Engineer: The target is dihydrofolate reductase, which regenerates tetrahydrofolate. The site consists mostly of helices and loops, and the binder is a nanobody.

Target: MKKSLPLSLIAALAQNRVIGVDNSMPWHLPGDFKFFKATTLGKPIIMGRKTWDSLGRPLPGRLNIVVSRQTGLVLEGAEVYPSLEAAVARAEEWALEQGASELMLIGGAQLYSQGLEQADRLYLTRVALSPEGDAWFPEFDEQQWKRVSEVPNPPEGDKPAYSFEVWERR

Starting nanobody: EVQLVESGGGLVQPGGSLTLSCAASGFTDGFDYMAWYRQAPGKKRELVAGVDRDGTAYYMDSVKGRFTISRDNAKNSVYLQMNSLRAEDTAVYYCAATRGFLGLLMYWGQGTLVTVSS

Modelled complex:
């Protein structure tokens, strides 16, 4: 992929890298929604079809781009492209027009795997759980990545501990 | 146990108004996203309007300007004000709610019927 703006991945993952089970997350973190919105607002967001279905609506204030190979697919409130490369190209065009600082890839597991090699930044919510799951965030080499920010959140009530992390490619 | 209980459906003439209400329970800190869906006979269930915890709302194009979604976080409730109703708004309306924004289980009410006819 050729791009002049950073491609960033944003995800919440458990200690064992689980990001989902049966099309749902096995945890709830109220602060994660606020972090996600603050980080993605005003930027193009790229997602797979399963992630779109899980959202249930387009996210306001962001260009919603869905990657799907289904021909003729029309999704109200989103633009559909047949590949990650096509989606990134469109996202960059829009971001340059709007003055957005980065392109945001928001899931799911297949797109995270495809996009990681070209990613410049990771916004990760690390959840202190190790649930069973059927979807994972890809392994990444922490010697190729530098964590530039960490904001820990202690456990409260029935909520697990979690941290907001920002990683940049070395 | 999560419960979503809708009310306010009924029969109304074209041009009329109805307010739908949904009271949700099951989590003391409530839901991050609450929405109304509808399903007309023989059609797929479709999103009508949704609102996140901070009041940010989304509307399908065919209801913009006629419907208003709102929520009361203290009561864990969501409302749909439906004005200028048309025959094509006839459907069973479902309250839906979720915690988080990606990959989370959507909870559903049992539905309330809205019929718009002369």
């Amino acid at each position: 992929m050729k791009k002049s703006l950073p491609l960033s991945l944003i995800a919440a993952l458990a200690q064992n890298r689980v990001i989902g089970v049966d099309n749902s997350m096995p945890w709830h973190l109220p602060g994660d929604f606020k972090f996600f919105k603050a980080t993605t607002l005003g930027k193009p967001i790229i997602m797979g079809r399963k992630t779109w279905d899980s959202l249930g609506r387009p996210l306001p204030g962001r260009l919603n781009i869905v990657v799907s190979r289904q021909t003729g697919l029309v999704l109200e409130g989103a633009e559909v492209y047949p590949s990650l490369e096509a989606a990134v190209a469109r996202a960059e065009e829009w971001a340059l027009e709007q003055g957005a600082s980065e392109l945001m890839l928001i899931g799911g597991a297949q797109l995270y795997s495809q996009g990681l090699e070209q990613a410049d930044r990771l916004y990760l919510t690390r959840v202190a759980l190790s649930p069973e799951g059927d979807a994972w965030f890809p392994e990444f080499d922490e010697q190729q990545w530098k964590r530039v920010s960490e904001v820990p959140n202690p456990p409260e009530g029935d909520k697990p501990a979690y941290s907001f992390e920002v990683w940049e490619r070395r | 146990e999560v419960q979503l209980v809708e009310s306010g459906g009924g029969l109304v003439q074209p041009g009329g108004s109805l307010t739908l209400s949904c009271a949700a329970s099951g989590f003391t800190d409530g839901f991050d996203y609450m929405a109304w869906y509808r399903q007309a006979p023989g059609k797929k269930r479709e999103l009508v309007a949704g609102v996140d915890r901070d009041g940010t709302a989304y509307y399908m194009d065919s209801v913009k300007g006629r419907f208003t979604i709102s929520r009361d976080n203290a009561k864990n409730s969501v409302y749909l004000q439906m004005n200028s109703l048309r025959a094509e708004d006839t459907a069973v309306y479902y309250c839906a709610a979720t915690r988080g924004f990606l990959g989370l289980l959507m909870y559903w009410g049992q539905g309330t019927l809205v019929t718009v006819s002369s």

Analyst: Every structure and binding verdict here is computed rather than measured. Numbering is sequential along each chain, with no antibody scheme. Each trial modifies the best design so far, the incumbent.

Engineer: In CDR3, Leu102 rests against target Met25 and Leu55, while Gly103 grazes target Ser24, Met25 and Ser54. Does L102I with G103N strengthen binding?

Analyst: No, predicted binding is similar, so the start stays. Ile102 meets target Met25 and Phe36, and Asn103 forms backbone hydrogen bonds with target Ser24 and Met25, perhaps only offsetting the lost packing.

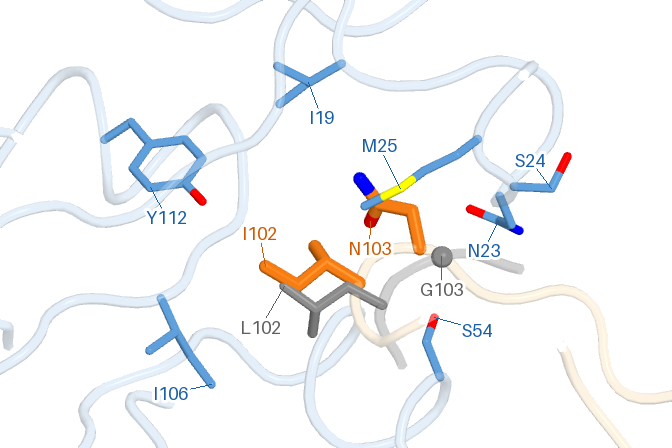
L102I and G103N near target Asn23, Ser24 and Met25, with old side chains gray, new ones orange and target residues blue. Only one of the repeated predictions is pictured each time, with dashes for its possible hydrogen bonds; the description keeps to bonds found in a majority of the models.

Engineer: Asp29 in CDR1 forms a salt bridge with target Lys159. Will the target be bound less tightly after D29F?

Analyst: Yes, far less tightly in the prediction, with no reliable pose. An aromatic ring probably suits this polar spot poorly.

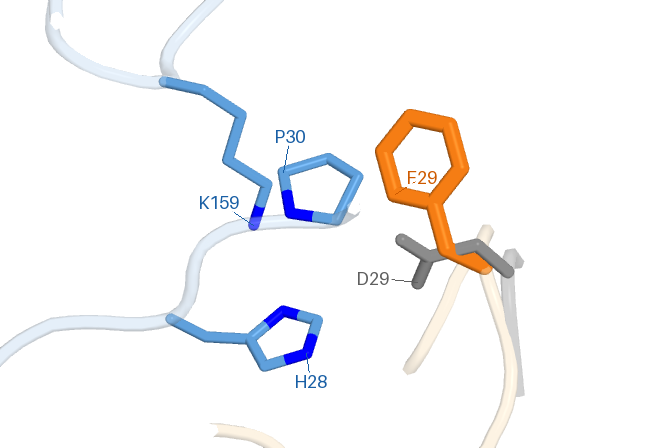
D29F near target His28, Pro30 and Lys159.

Engineer: Binder Asp32 hydrogen-bonds to target His28. Tell me whether D32G, with D29K at that salt bridge, leaves binding better or worse.

Analyst: Far worse, as modelled, and no dependable pose emerges. Lys29 may repel target Lys159 and glycine may loosen CDR1, but the effects are inseparable here.

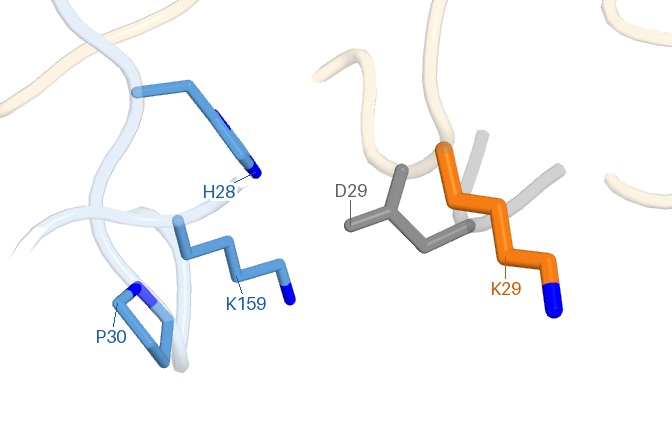
D29K near target His28, Pro30 and Lys159.

Engineer: In CDR2, Asp54 pairs with target Lys37, and Tyr58 lies against target Pro58. Is D54P with Y58S a gain or a loss?

Analyst: A predicted loss, with the pose uncertain. Removing either the charge or the ring could be responsible, as could proline's backbone constraint.

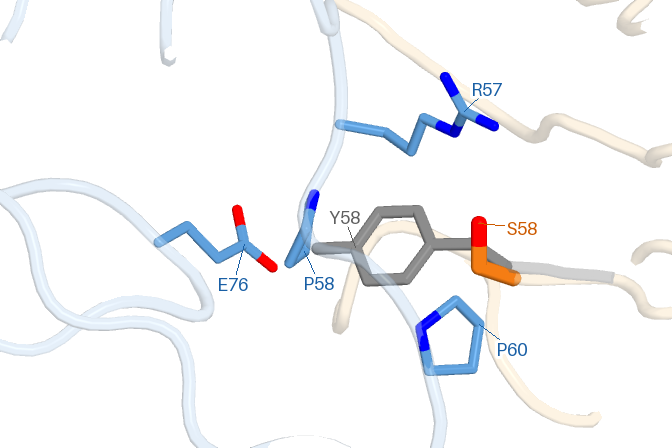
Y58S, laid onto the earlier pose, near target Arg57, Pro58 and Pro60.

Engineer: Binder Ala57 grazes target Pro60, and Phe101 nestles against target Asp32, Phe33 and Phe36. Would A57S with F101M make a stronger or weaker binder?

Analyst: Neither; computed binding is comparable. Ser57 still grazes the proline, and Met101 keeps only target Phe36. Binder Asp29 also loses its salt bridge, so that bond alone may not explain its sensitivity.

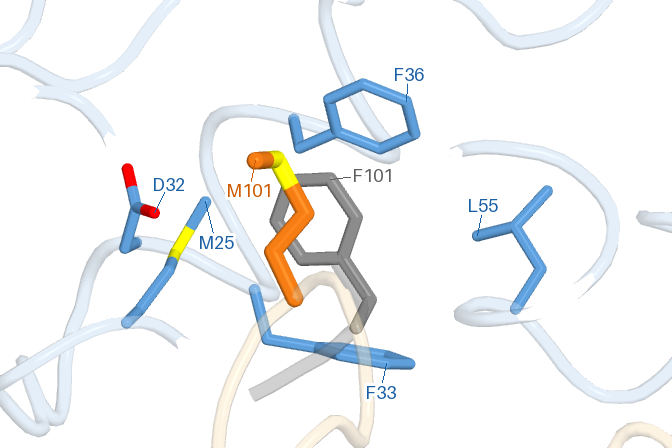
F101M near target Asp32, Phe33 and Phe36.

Engineer: Asp52 in CDR2 touches target Phe33 and pairs with target Lys37, while Leu104 in CDR3 brushes target Asn23. Does D52N with L104F bring stronger binding?

Analyst: No, predicted binding weakens sharply, without a trustworthy pose. The lost charge or the added bulk could be to blame.

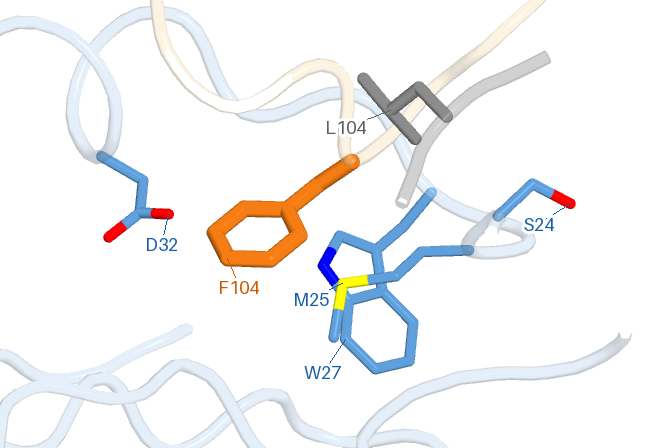
L104F near target Ser24, Met25 and Trp27.

Engineer: Will binding be looser after D32T alone, at the binder's hydrogen bond to target His28?

Analyst: Yes, much looser by prediction, and the placement is unresolved. Threonine apparently cannot replace aspartate's charge and shape.

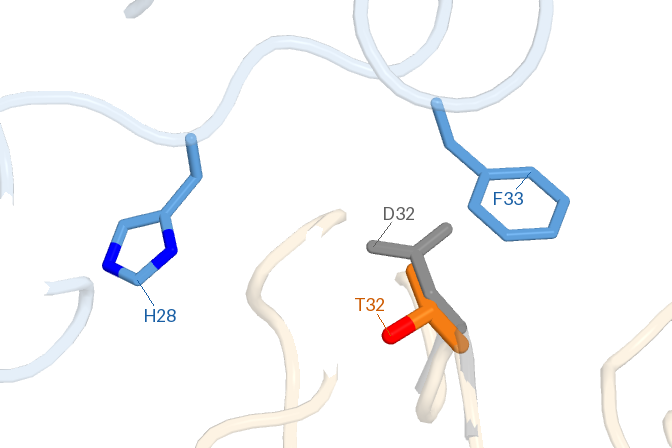
D32T near target His28 and Phe33.

Engineer: Tell me whether L104R, replacing the leucine that brushes target Asn23, makes binding better or worse.

Analyst: Neither; modelled binding is about equal. Arg104 skims several target residues, including Ser24 and Met25, while binder Asp52 loses its bridge to target Lys37. Position 104 seems peripheral.

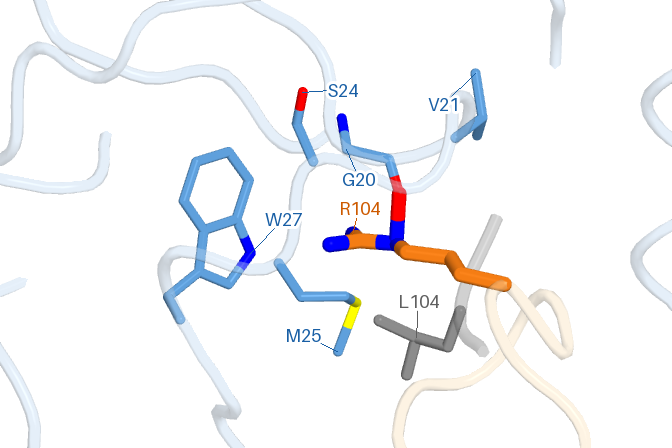
L104R near target Gly20, Ser24 and Met25.

Engineer: Met106 in CDR3 has no consistent target contact. Is M106R a gain or a loss, in your view?

Analyst: A predicted gain, making this the incumbent. Arg106 only grazes target Ser24, so the contacts do not explain the improvement.

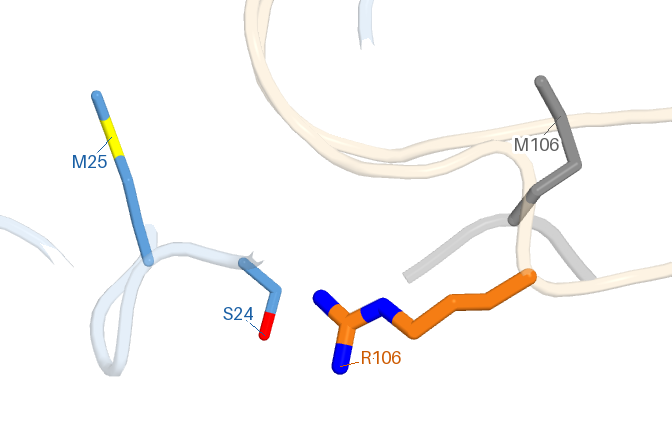
M106R near target Ser24 and Met25.

Engineer: Binder Asp52 now pairs with target Arg57 and still touches target Phe33; Ala57 grazes target Pro60. Would D52W with A57F bind more strongly or weakly?

Analyst: Far more weakly, the prediction says, with no settled pose. Two large rings may crowd the interface, and an acid disappears too.

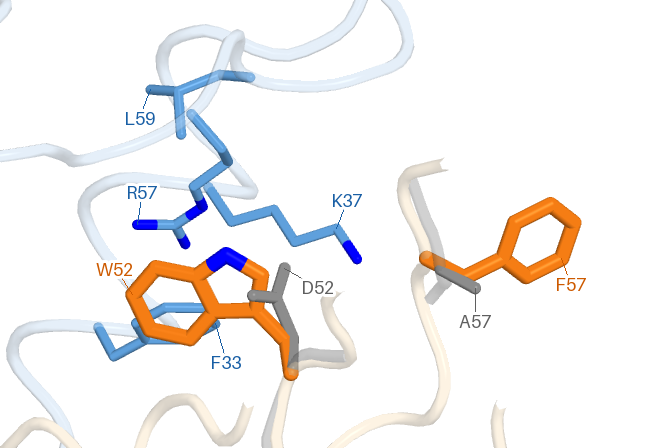
D52W and A57F, laid onto the earlier pose, near target Phe33, Lys37 and Arg57.

Engineer: Binder Phe101 contacts target Asp32, Phe33 and Phe36, and Leu104 now rests on target Ser54. Does F101Y with L104S improve binding?

Analyst: No, computed binding roughly matches the incumbent. Tyr101 keeps both target phenylalanines, while Ser104 has no lasting contact, suggesting the leucine is dispensable.

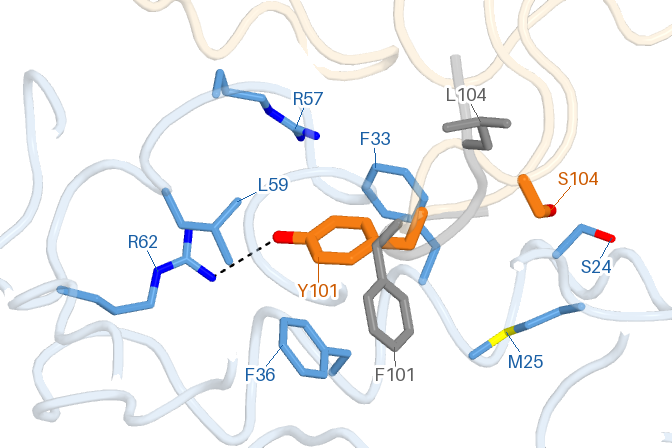
F101Y and L104S near target Ser24, Phe33 and Phe36.

Engineer: Thr56 in CDR2 hydrogen-bonds to target Lys37 and touches target Pro60. Will binding be less tight after T56D with F101A, which removes the ring facing those phenylalanines?

Analyst: No, it is predicted to be tighter, and both swaps join the incumbent. Asp56 forms a salt bridge with target Lys37, Ala101 retains target Phe36, and Leu104 gains packing against target Ser24. The charge pair plausibly helps, though neither swap is isolated.

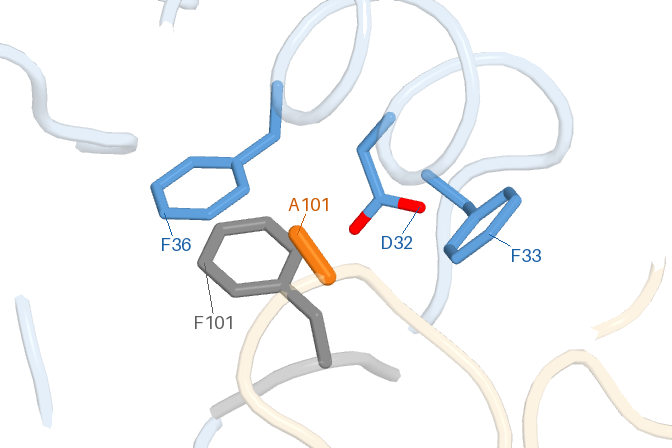
F101A near target Asp32, Phe33 and Phe36.

Engineer: Tell me whether D56N, at that new bridge to target Lys37, leaves binding better or worse.

Analyst: Far worse in the model, with no credible pose. Asparagine is similar in size but neutral, so the charge probably matters in this design.

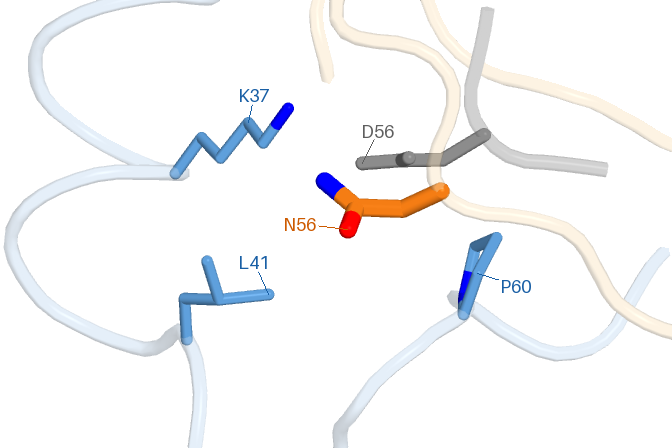
D56N near target Lys37, Leu41 and Pro60.

Engineer: The incumbent's Arg106 has no persistent target contact. Is R106H a gain or a loss?

Analyst: Seemingly neither; the prediction is a wash, so arginine stays. His106 also lacks a steady partner, suggesting arginine is not uniquely suitable.

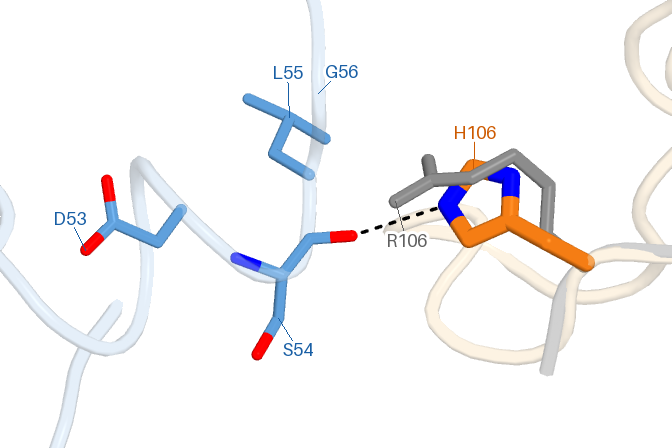
R106H near target Asp53, Ser54 and Leu55.

Engineer: Binder Ala57 still skims target Pro60. Would A57S alone give a stronger or weaker binder?

Analyst: Neither; expected binding is comparable, and alanine stays. Serine makes the same glancing contact, probably because it is also small.

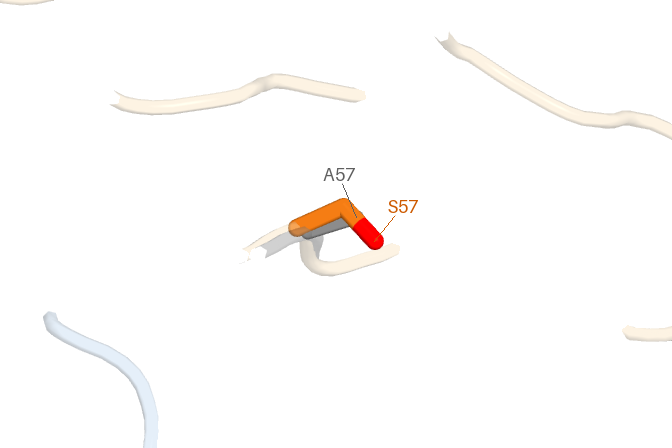
A57S, with no target residue close enough to draw.

Engineer: Binder Asp32 now lies against target Phe33, near the like charge of the target's own Asp32. Does D32Y strengthen binding?

Analyst: No, predicted binding falls steeply, and the pose is undetermined. Any relief from repulsion seems outweighed by added bulk or the loss of aspartate's fit.

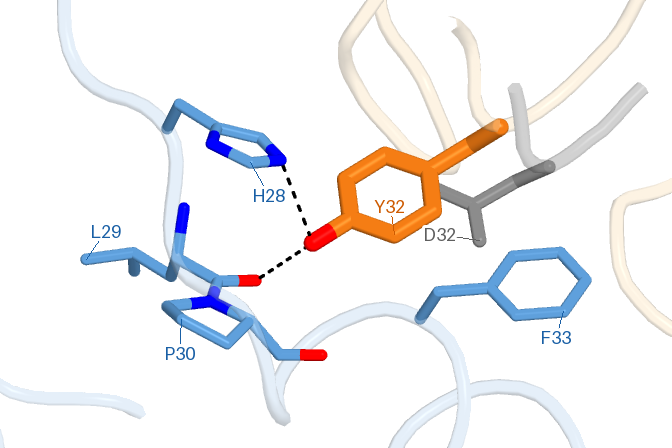
D32Y near target His28, Pro30 and Phe33.

Engineer: Binder Asp52 touches target Phe33 and again pairs with target Lys37. Will the target be held less tightly after D52Y?

Analyst: Yes, far less tightly as computed, with no convincing pose. Every variant replacing this aspartate fares badly, suggesting that a compact acid suits its positively charged neighbours.

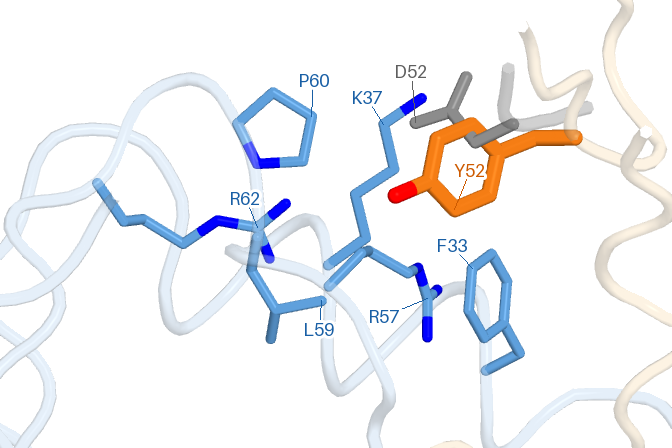
D52Y near target Phe33, Lys37 and Arg57.

Engineer: Tyr33 in CDR1 leans on target Arg57. Tell me whether Y33V binds better or worse.

Analyst: Better, by prediction, and it becomes the incumbent. Val33 contacts both target Phe33 and Arg57, while binder Leu102 trades packing against target Leu55 for a backbone hydrogen bond to target Ser54. The smaller side chain may let the surfaces settle closer.

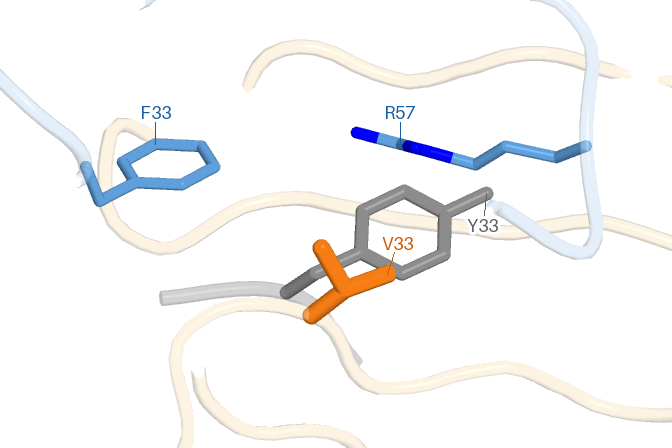
Y33V near target Phe33 and Arg57.

Engineer: Which design is best overall?

Analyst: The one carrying Y33V, T56D, F101A and M106R, predicted to bind far better than the start, with a confidently modelled interface.

Final nanobody: EVQLVESGGGLVQPGGSLTLSCAASGFTDGFDVMAWYRQAPGKKRELVAGVDRDGDAYYMDSVKGRFTISRDNAKNSVYLQMNSLRAEDTAVYYCAATRGALGLLRYWGQGTLVTVSS

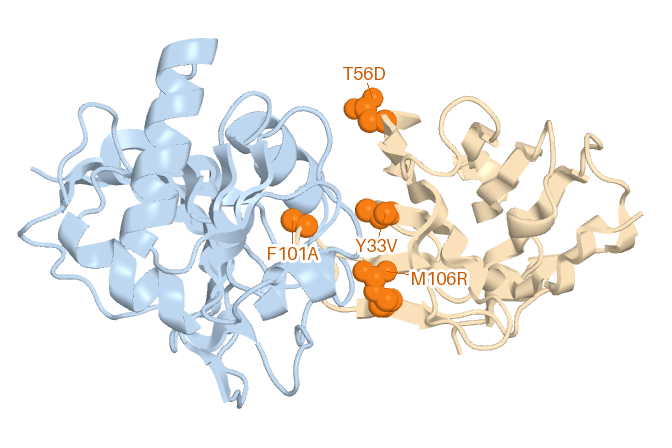
The final complex, target pale blue and binder pale orange, with side chains changed from the start as orange spheres.

Engineer: What does this target want from a binder?

Analyst: The predictions favor aspartates at binder positions 52, 54 and 56 around target Lys37, though Asp54 is never changed alone. They also favor keeping binder Asp29 by target Lys159 and binder Asp32 by target His28.

Valine is preferred to tyrosine at binder position 33, against target Phe33 and Arg57. Binder Tyr58 covers target Pro58, while Ala101 and Leu102 meet target Phe36, apparently needing no ring. Binder Arg106 ends up hydrogen-bonding to the backbone of target Ser54 and Leu55, although histidine does comparably in an earlier design.

The swaps to avoid are those that replace the interface aspartates, whether with bulky aromatics or with something as similar as asparagine.